The target is a START-like domain-containing protein from Bacteroidota: MDRKKFKVEFLFRASPKIVYSFLSTPDNLTRWFCDDCNLVDGQFSFDWEGNEEIAFLLESQEDSYLRLQWEDFPDEYLEYKMSRSEVTAETILEITAFCDEDEVEEEKDFWATQMESLRRAMGG

The starting design is an 82-residue minibinder: SIFEYTKRLTRELLERRFGPEFRPSKHMNYNRFRRYVREVILEGGALVESFRRLRAIVLRKFRGEMREVLIRVVDIVIAKLQ

Predicted structure:
């Protein structure tokens, strides 16, 4: 079974600038994404309960776009794209990621849970 | 399949050690482990040898209680394959 690329979207009242900072800054990432985080020369180190995972910042555009490549799985990436809704003025965050085909719904549910944590971190 | 068996066993043992509550760290480490399981199986060869390679990966890439659980998973699967 091949790895499947999937996309999910979420809406936030925070501006694209604020959302971008919570996706790209170690101090903000530790408020919702991971237990500890470092960024040195385009290399993220994420820690979950003492377990480190490395990602390379492949591409970014301030306030609108980030793509991270997993060191151990270089054919896969985590991508964030931010834009403003013309109708509601909310920020649309599109997440692109990869998983096994039979895990897509579980991964979407995981991201929904993570995005609620992000929402609390930004508003709380 | 052995991949599906390993996924279910991992979920069960993680629940026993860390409880049933959602924890981002449990999910992220579980997802990462599942990737390594898939990769070693896809590399080919005898499944016992694939899981021995996976054991080495777990010792290198995981730490603490998570490593202990994942080693237990791998050792149960190796025993099943033998």
């Amino acid at each position: 079974m091949d790895r499947k690329k999937f996309k999910v979207e979420f809406l936030f009242r925070a501006s694209p600038k604020i959302v971008y900072s919570f996706l790209s800054t170690p101090d903000n990432l530790t408020r919702w994404f991971c237990d500890d985080c470092n960024l040195v020369d385009g290399q993220f180190s994420f820690d979950w309960e003492g377990n480190e995972e490395i990602a390379f910042l492949l591409e970014s555009q301030e306030d609108s776009y980030l793509r991270l490549q997993w060191e151990d799985f270089p054919d896969e990436y985590l991508e964030y794209k931010m834009s403003r809704s013309e109708v509601t003025a909310e920020t649309i965050l599109e997440i692109t990621a990869f998983c096994d085909e039979d895990e897509v719904e579980e991964e979407k549910d995981f991201w929904a849970t993570q995005m609620e944590s992000l929402r609390r971190a930004m508003g709380g | 399949s052995i991949f599906e068996y390993t996924k279910r066993l991992t979920r069960e043992l993680l629940e026993r050690r860390f409880g049933p509550e959602f924890r981002p760290s449990k999910h992220m480490n579980y997802n990462r482990f599942r990737r390594y399981v898939r990769e070693v199986i896809l590399e080919g060869g005898a499944l016992v040898e694939s899981f021995r390679r996976l054991r080495a990966i777990v010792l290198r890439k995981f730490r603490g209680e998570m490593r202990e659980v994942l080693i237990r998973v791998v050792d149960i699967v190796i025993a099943k394959l033998q």

The site on the target mixes aromatic residues, including Trp48, Trp70, Phe73 and Phe110, with many acidic ones, among them Glu53, Asp72 and a cluster from Asp100 to Glu107. The binder faces it mainly with its second helix.

All structures and outcomes here are computed, not measured. Each variant is compared with the parent sequence, the best design up to that point, and mutations are always in the binder.

Problem: Binder Arg34 forms salt bridges with target Glu103 and Glu107, while binder Tyr36 touches target Asp72 and Phe73. How do R34W and Y36R affect recognition?

Solution: Predicted recognition suffers badly, and no reliable pose emerges. Lost charge pairing, lost aromatic packing or the bulk of tryptophan could each be responsible.

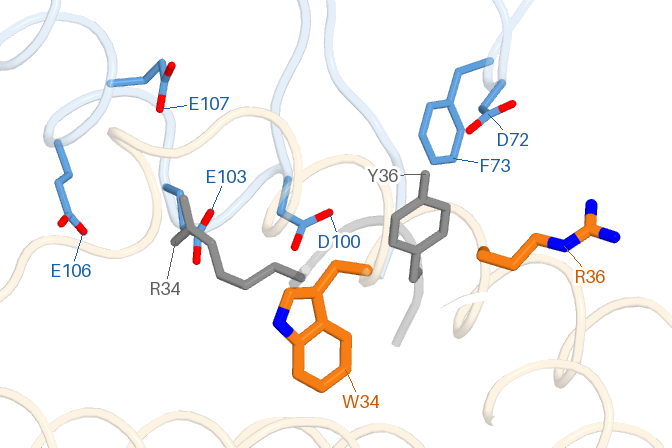
R34W and Y36R near target Asp72, Phe73, Glu103 and Glu107, with old side chains gray, new ones orange and target residues blue. In every panel, a dashed line is a polar contact in that particular model; the text counts only contacts that most of the models share.

Problem: Phe62, in a binder loop, only grazes target Asn51. How would binding shift with F62L?

Solution: It is predicted to weaken sharply, leaving the binder's placement uncertain. So faint a contact does not explain this; perhaps the ring supports the binder's own fold.

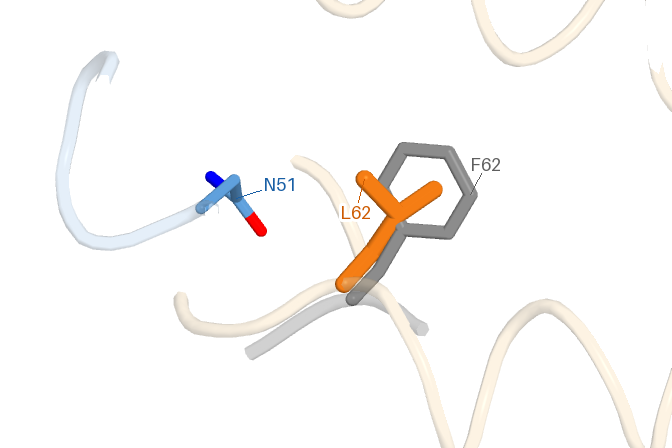
F62L beside target Asn51.

Problem: Binder Arg23 pairs with target Glu49, and binder Arg34 with target Glu103 and Glu107. How would a variant carrying R23N and R34D fare?

Solution: Far worse than the parent sequence, by prediction, with no dependable pose. Removing two positive charges and adding a negative one probably suits this acidic surface poorly.

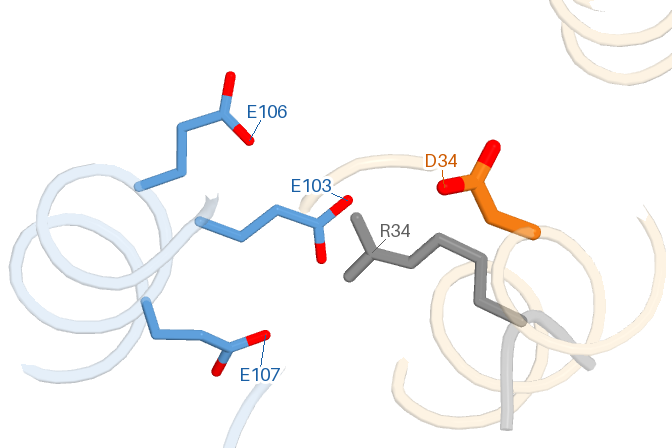
R34D near target Glu103, Glu106 and Glu107.

Problem: Arg32, in the binder's second helix, hydrogen-bonds to the backbone of target Glu52 and rests against Glu53. Does R32E give better affinity?

Solution: No, predicted affinity is much poorer, and the complex cannot be modelled with confidence. The target's glutamates plausibly repel the new carboxylate.

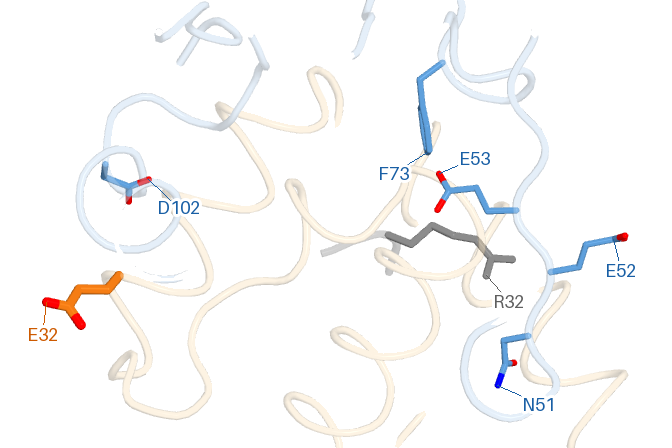
R32E laid onto the parent's pose, near target Glu52, Glu53 and Phe73.

Problem: Phe3, in the binder's first helix, brushes target Asp100, and binder Arg32 meets target Glu52 and Glu53. Would a variant with F3Y and R32F be preferred?

Solution: Yes, it is predicted to bind far better and becomes the parent sequence. The pose shifts, and Phe32 nestles against target Trp48, Glu53, Trp70 and Phe73. Tyr3 touches target Met1 and hydrogen-bonds to Asp100. Burying a ring among aromatics and adding a hydroxyl may both help.

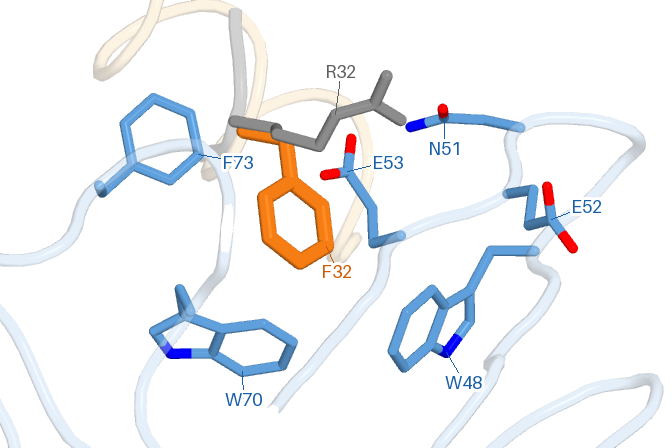
R32F among target Trp48, Glu53, Trp70 and Phe73.

Problem: Binder Phe32 occupies that aromatic pocket, while binder Arg35 lies against target Phe73 and pairs with Glu76. Would F32Q with R35L make a stronger or weaker binder?

Solution: Much weaker, the prediction says, with no convincing pose. Either losing the ring or losing the salt bridge could account for it.

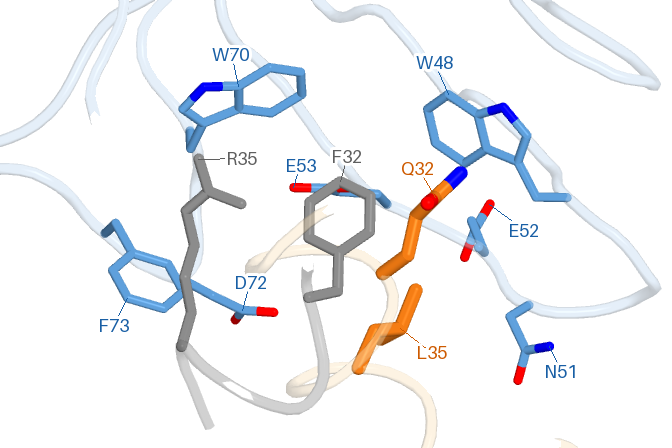
F32Q and R35L near target Trp48, Trp70 and Phe73.

Problem: Binder Arg35 pairs with target Glu76 but sits near the like-charged target Arg3. Lys61, in the binder's third helix, bonds to target Asn51, Glu52 and Glu53. What do R35Y and K61N do to recognition?

Solution: Modelled recognition suffers greatly. Tyr35 hydrogen-bonds to target Arg3 and Glu76, but Asn61 scarcely reaches the target. The new bonds apparently cannot make up for two lost salt bridges and lysine's reach.

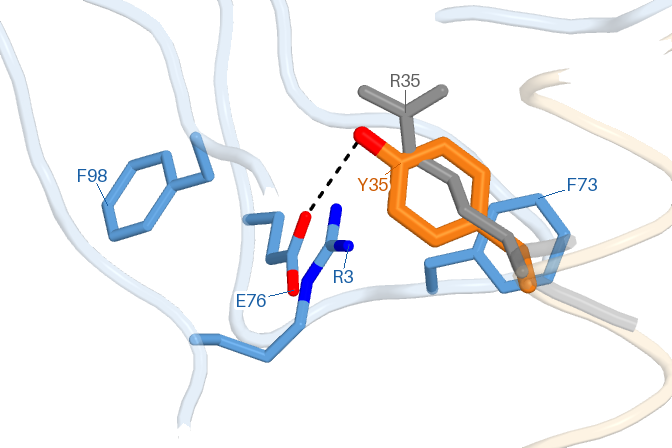
R35Y with target Arg3, Phe73, Glu76 and Phe98.

Problem: Binder Arg34 still bridges to target Glu103 and Glu107. How would binding shift with R34Y alone?

Solution: It is expected to weaken a great deal. Tyr34 finds no lasting partner, and hydrogen bonds rearrange elsewhere. A bulky ring may fit poorly here while offering nothing in return for the salt bridges.

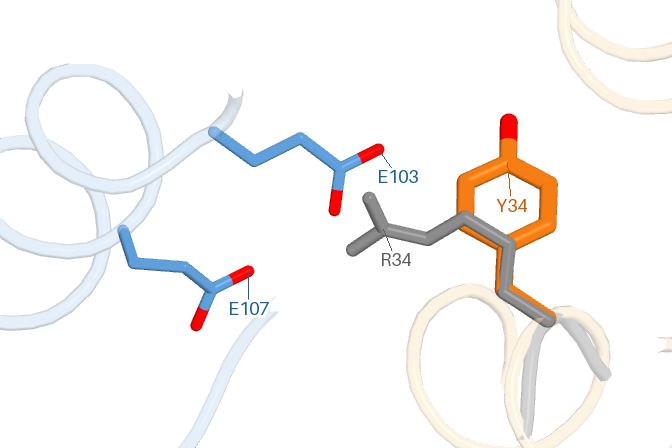
R34Y near target Glu103 and Glu107.

Problem: Binder Phe32 contacts target Trp48, Glu53, Trp70 and Phe73. How would F32Q fare by itself?

Solution: Far worse in the prediction, with no trustworthy pose. This isolates the importance of Phe32: a polar amide is probably a poor substitute for a ring in this pocket.

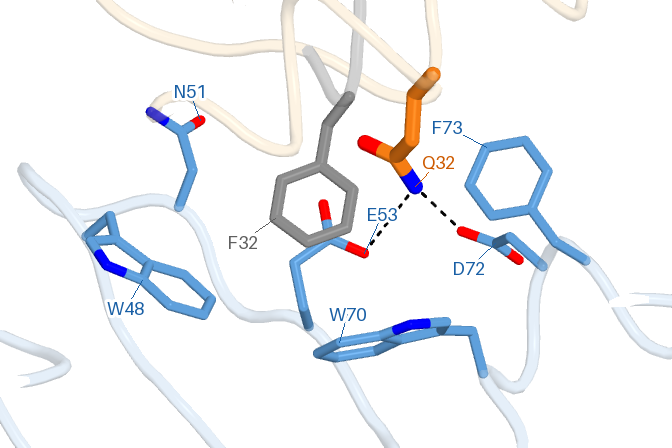
F32Q among target Trp48, Glu53, Trp70 and Phe73.

Problem: Binder Arg38 lies along target Met1 and Arg3, hydrogen-bonding to the Met1 backbone. Does R38K improve affinity?

Solution: No, computed affinity is poorer. Lys38 still touches target Met1 and gains a salt bridge to Asp100, but loses the backbone bond. With charge unchanged, arginine's broad, flat hydrogen-bonding group seems to be what matters.

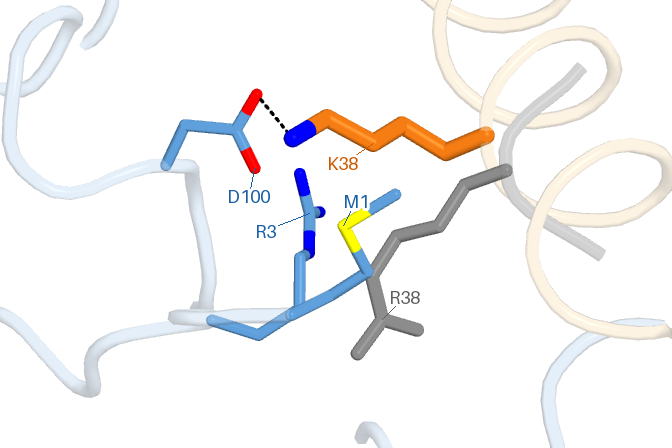
R38K with target Met1, Arg3 and Asp100.

Problem: Binder Lys7 pairs with target Asp100, Asp102 and Glu103, and binder Tyr36 contacts target Glu53, Asp72 and Phe73. Would a variant with K7S and Y36Q be preferred?

Solution: No, the parent sequence is predicted to bind far better. Ser7 makes no stable contact, while Gln36 keeps target Asp72 and Phe73 but loses Glu53. The missing salt bridges are a likely cost, though the lost ring may contribute.

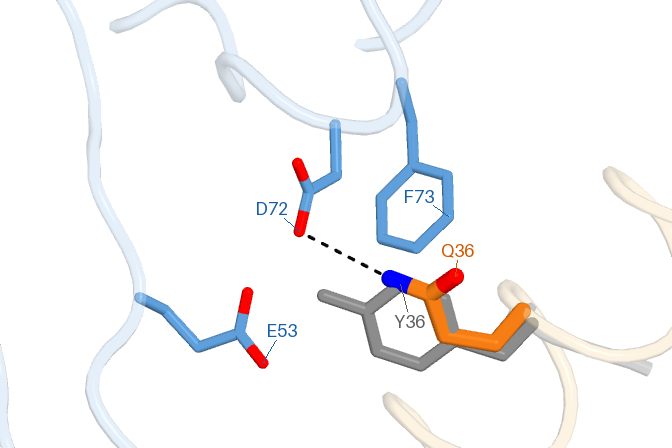
Y36Q with target Glu53, Asp72 and Phe73.

Problem: Phe22, in a binder loop, has no persistent target contact in the current parent. Would F22V make a stronger or weaker binder?

Solution: Stronger, as modelled, so it is carried forward. Val22 also stays off the target, but nearby binder Pro24 now meets target Phe110, and binder Ser25 engages target Trp48 and Glu49. The smaller side chain may let the start of the second helix settle differently.

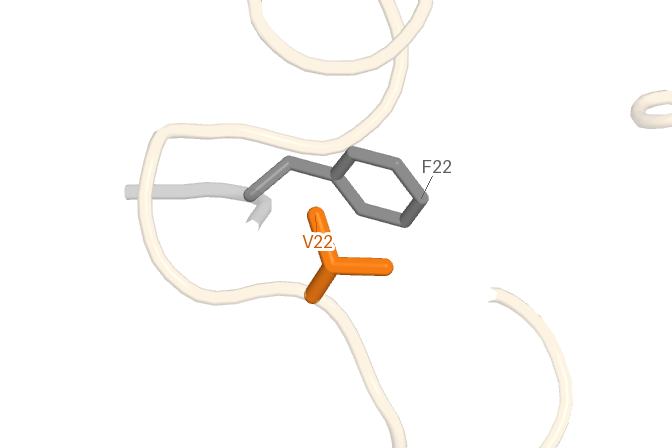
F22V, with no target residue close enough to be drawn.

Problem: Binder Met28 rests on target Trp48 and Phe110, and binder Phe32 fills the aromatic pocket. How do M28F and F32R affect recognition?

Solution: Predicted recognition suffers. Phe28 adds a contact with target Phe33, but Arg32 gives up target Trp48 and Trp70 and bonds to the Glu52 backbone. The lost pocket packing probably outweighs any gain.

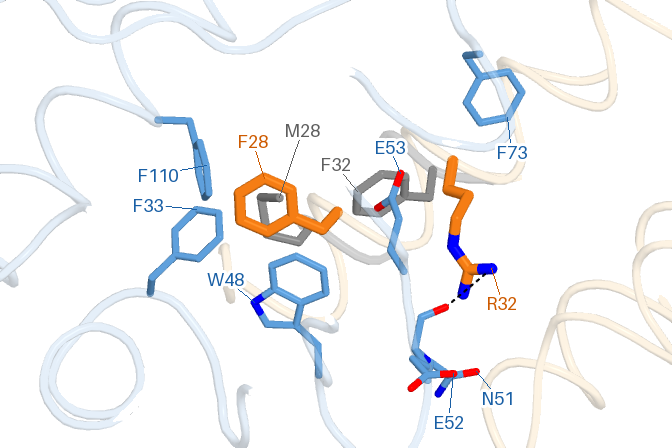
M28F and F32R with target Phe33, Trp48, Glu52, Phe73 and Phe110.

Problem: Binder Arg34 pairs with target Glu103 and Glu107, while binder Glu39 just skims target Phe73. How would binding shift with R34V and E39Q?

Solution: It is predicted to strengthen, and this variant becomes the parent sequence. Val34 hardly meets the target, Gln39 hydrogen-bonds to the backbone of target Asp72, and binder Tyr30 picks up target Glu103. Neutralising an acid near Asp72 may help, though neither mutation is tested alone. In this pairing, the Arg34 salt bridges are dispensable.

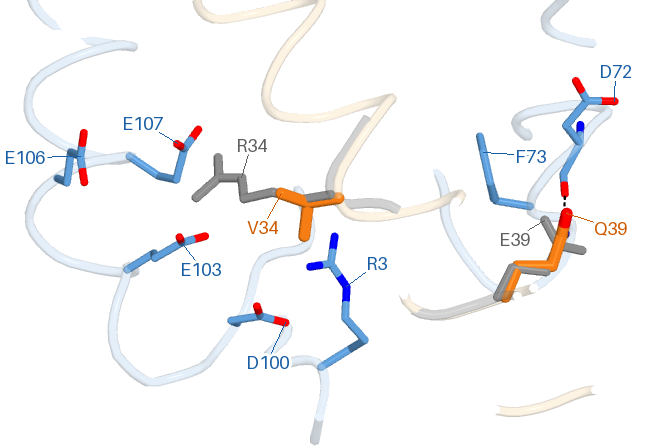
R34V and E39Q near target Asp72, Phe73, Glu103 and Glu107.

Problem: Binder Arg11 pairs with target Glu103 and Glu106, and binder Arg35 bonds to target Glu76 and the Phe98 backbone. How would R11D with R35I fare?

Solution: Worse than the parent sequence, by prediction. Asp11 holds no contact, and Ile35 leans on target Arg3 and Phe73 without polar bonds. Losing charge pairing at both positions is the likely cause.

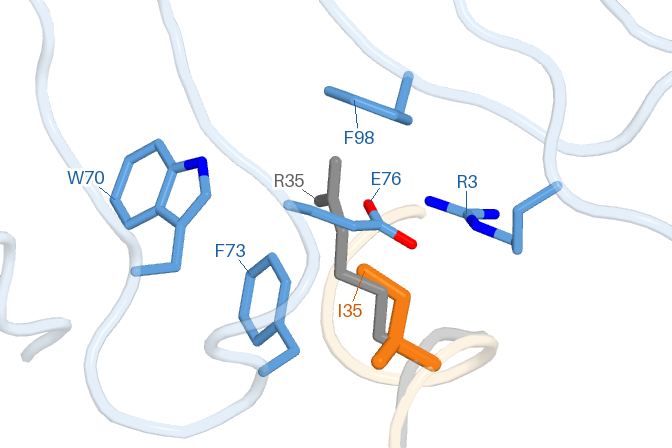
R35I with target Arg3, Phe73, Glu76 and Phe98.

Problem: In the updated parent, binder Met28 still touches target Trp48 and Phe110, and binder Phe32 still sits in the pocket. Do M28F and F32R give better affinity in this background?

Solution: No, predicted affinity is again poorer. Phe28 reaches target Phe33, but Arg32 contacts only target Glu52 and Glu53. This again suggests that the pocket prefers a ring, while the effect of M28F alone remains unknown.

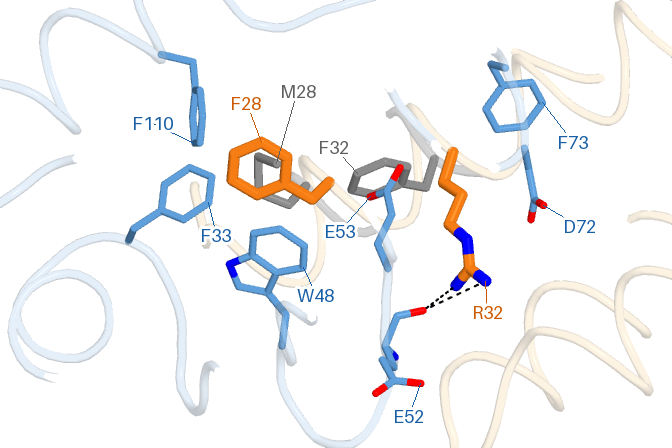
M28F and F32R with target Phe33, Trp48, Glu52, Glu53 and Phe110.

The best design carries F3Y, F22V, R32F, R34V and E39Q. It has a confidently modelled interface and is predicted to bind far better than the start.

Its sequence is: SIYEYTKRLTRELLERRFGPEVRPSKHMNYNFFVRYVRQVILEGGALVESFRRLRAIVLRKFRGEMREVLIRVVDIVIAKLQ

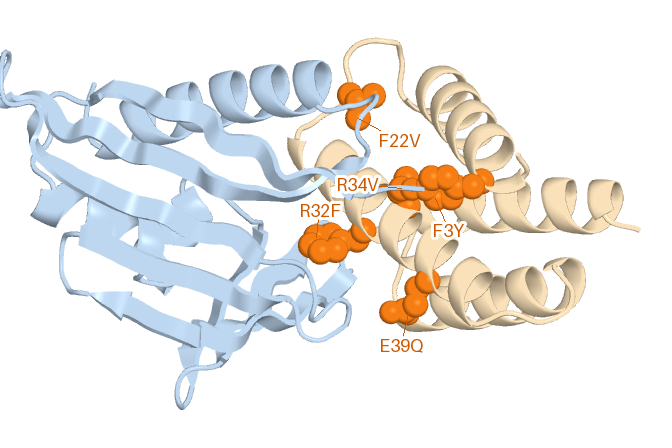
The final complex, with the target pale blue, the binder pale orange and side chains that differ from the start as orange spheres.

The predictions favor a binder whose second helix offers a hydrophobic centre with polar partners around it. The clearest preference is phenylalanine at binder position 32, against target Trp48, Trp70 and Phe73, flanked by binder Met28 and Tyr36. Arginine is favored over lysine at position 38. Long, positive side chains at binder positions 7, 11, 35 and 61 meet the target's acids, though each is tested only alongside another mutation.

At the edges, the favored binder has hydrogen-bond donors in Tyr3 and Gln39, has compact valines at 22 and 34, and keeps Phe62 in its loop. The predictions argue against polar or charged residues at 32, large rings at 34, and new acids facing this already acidic surface.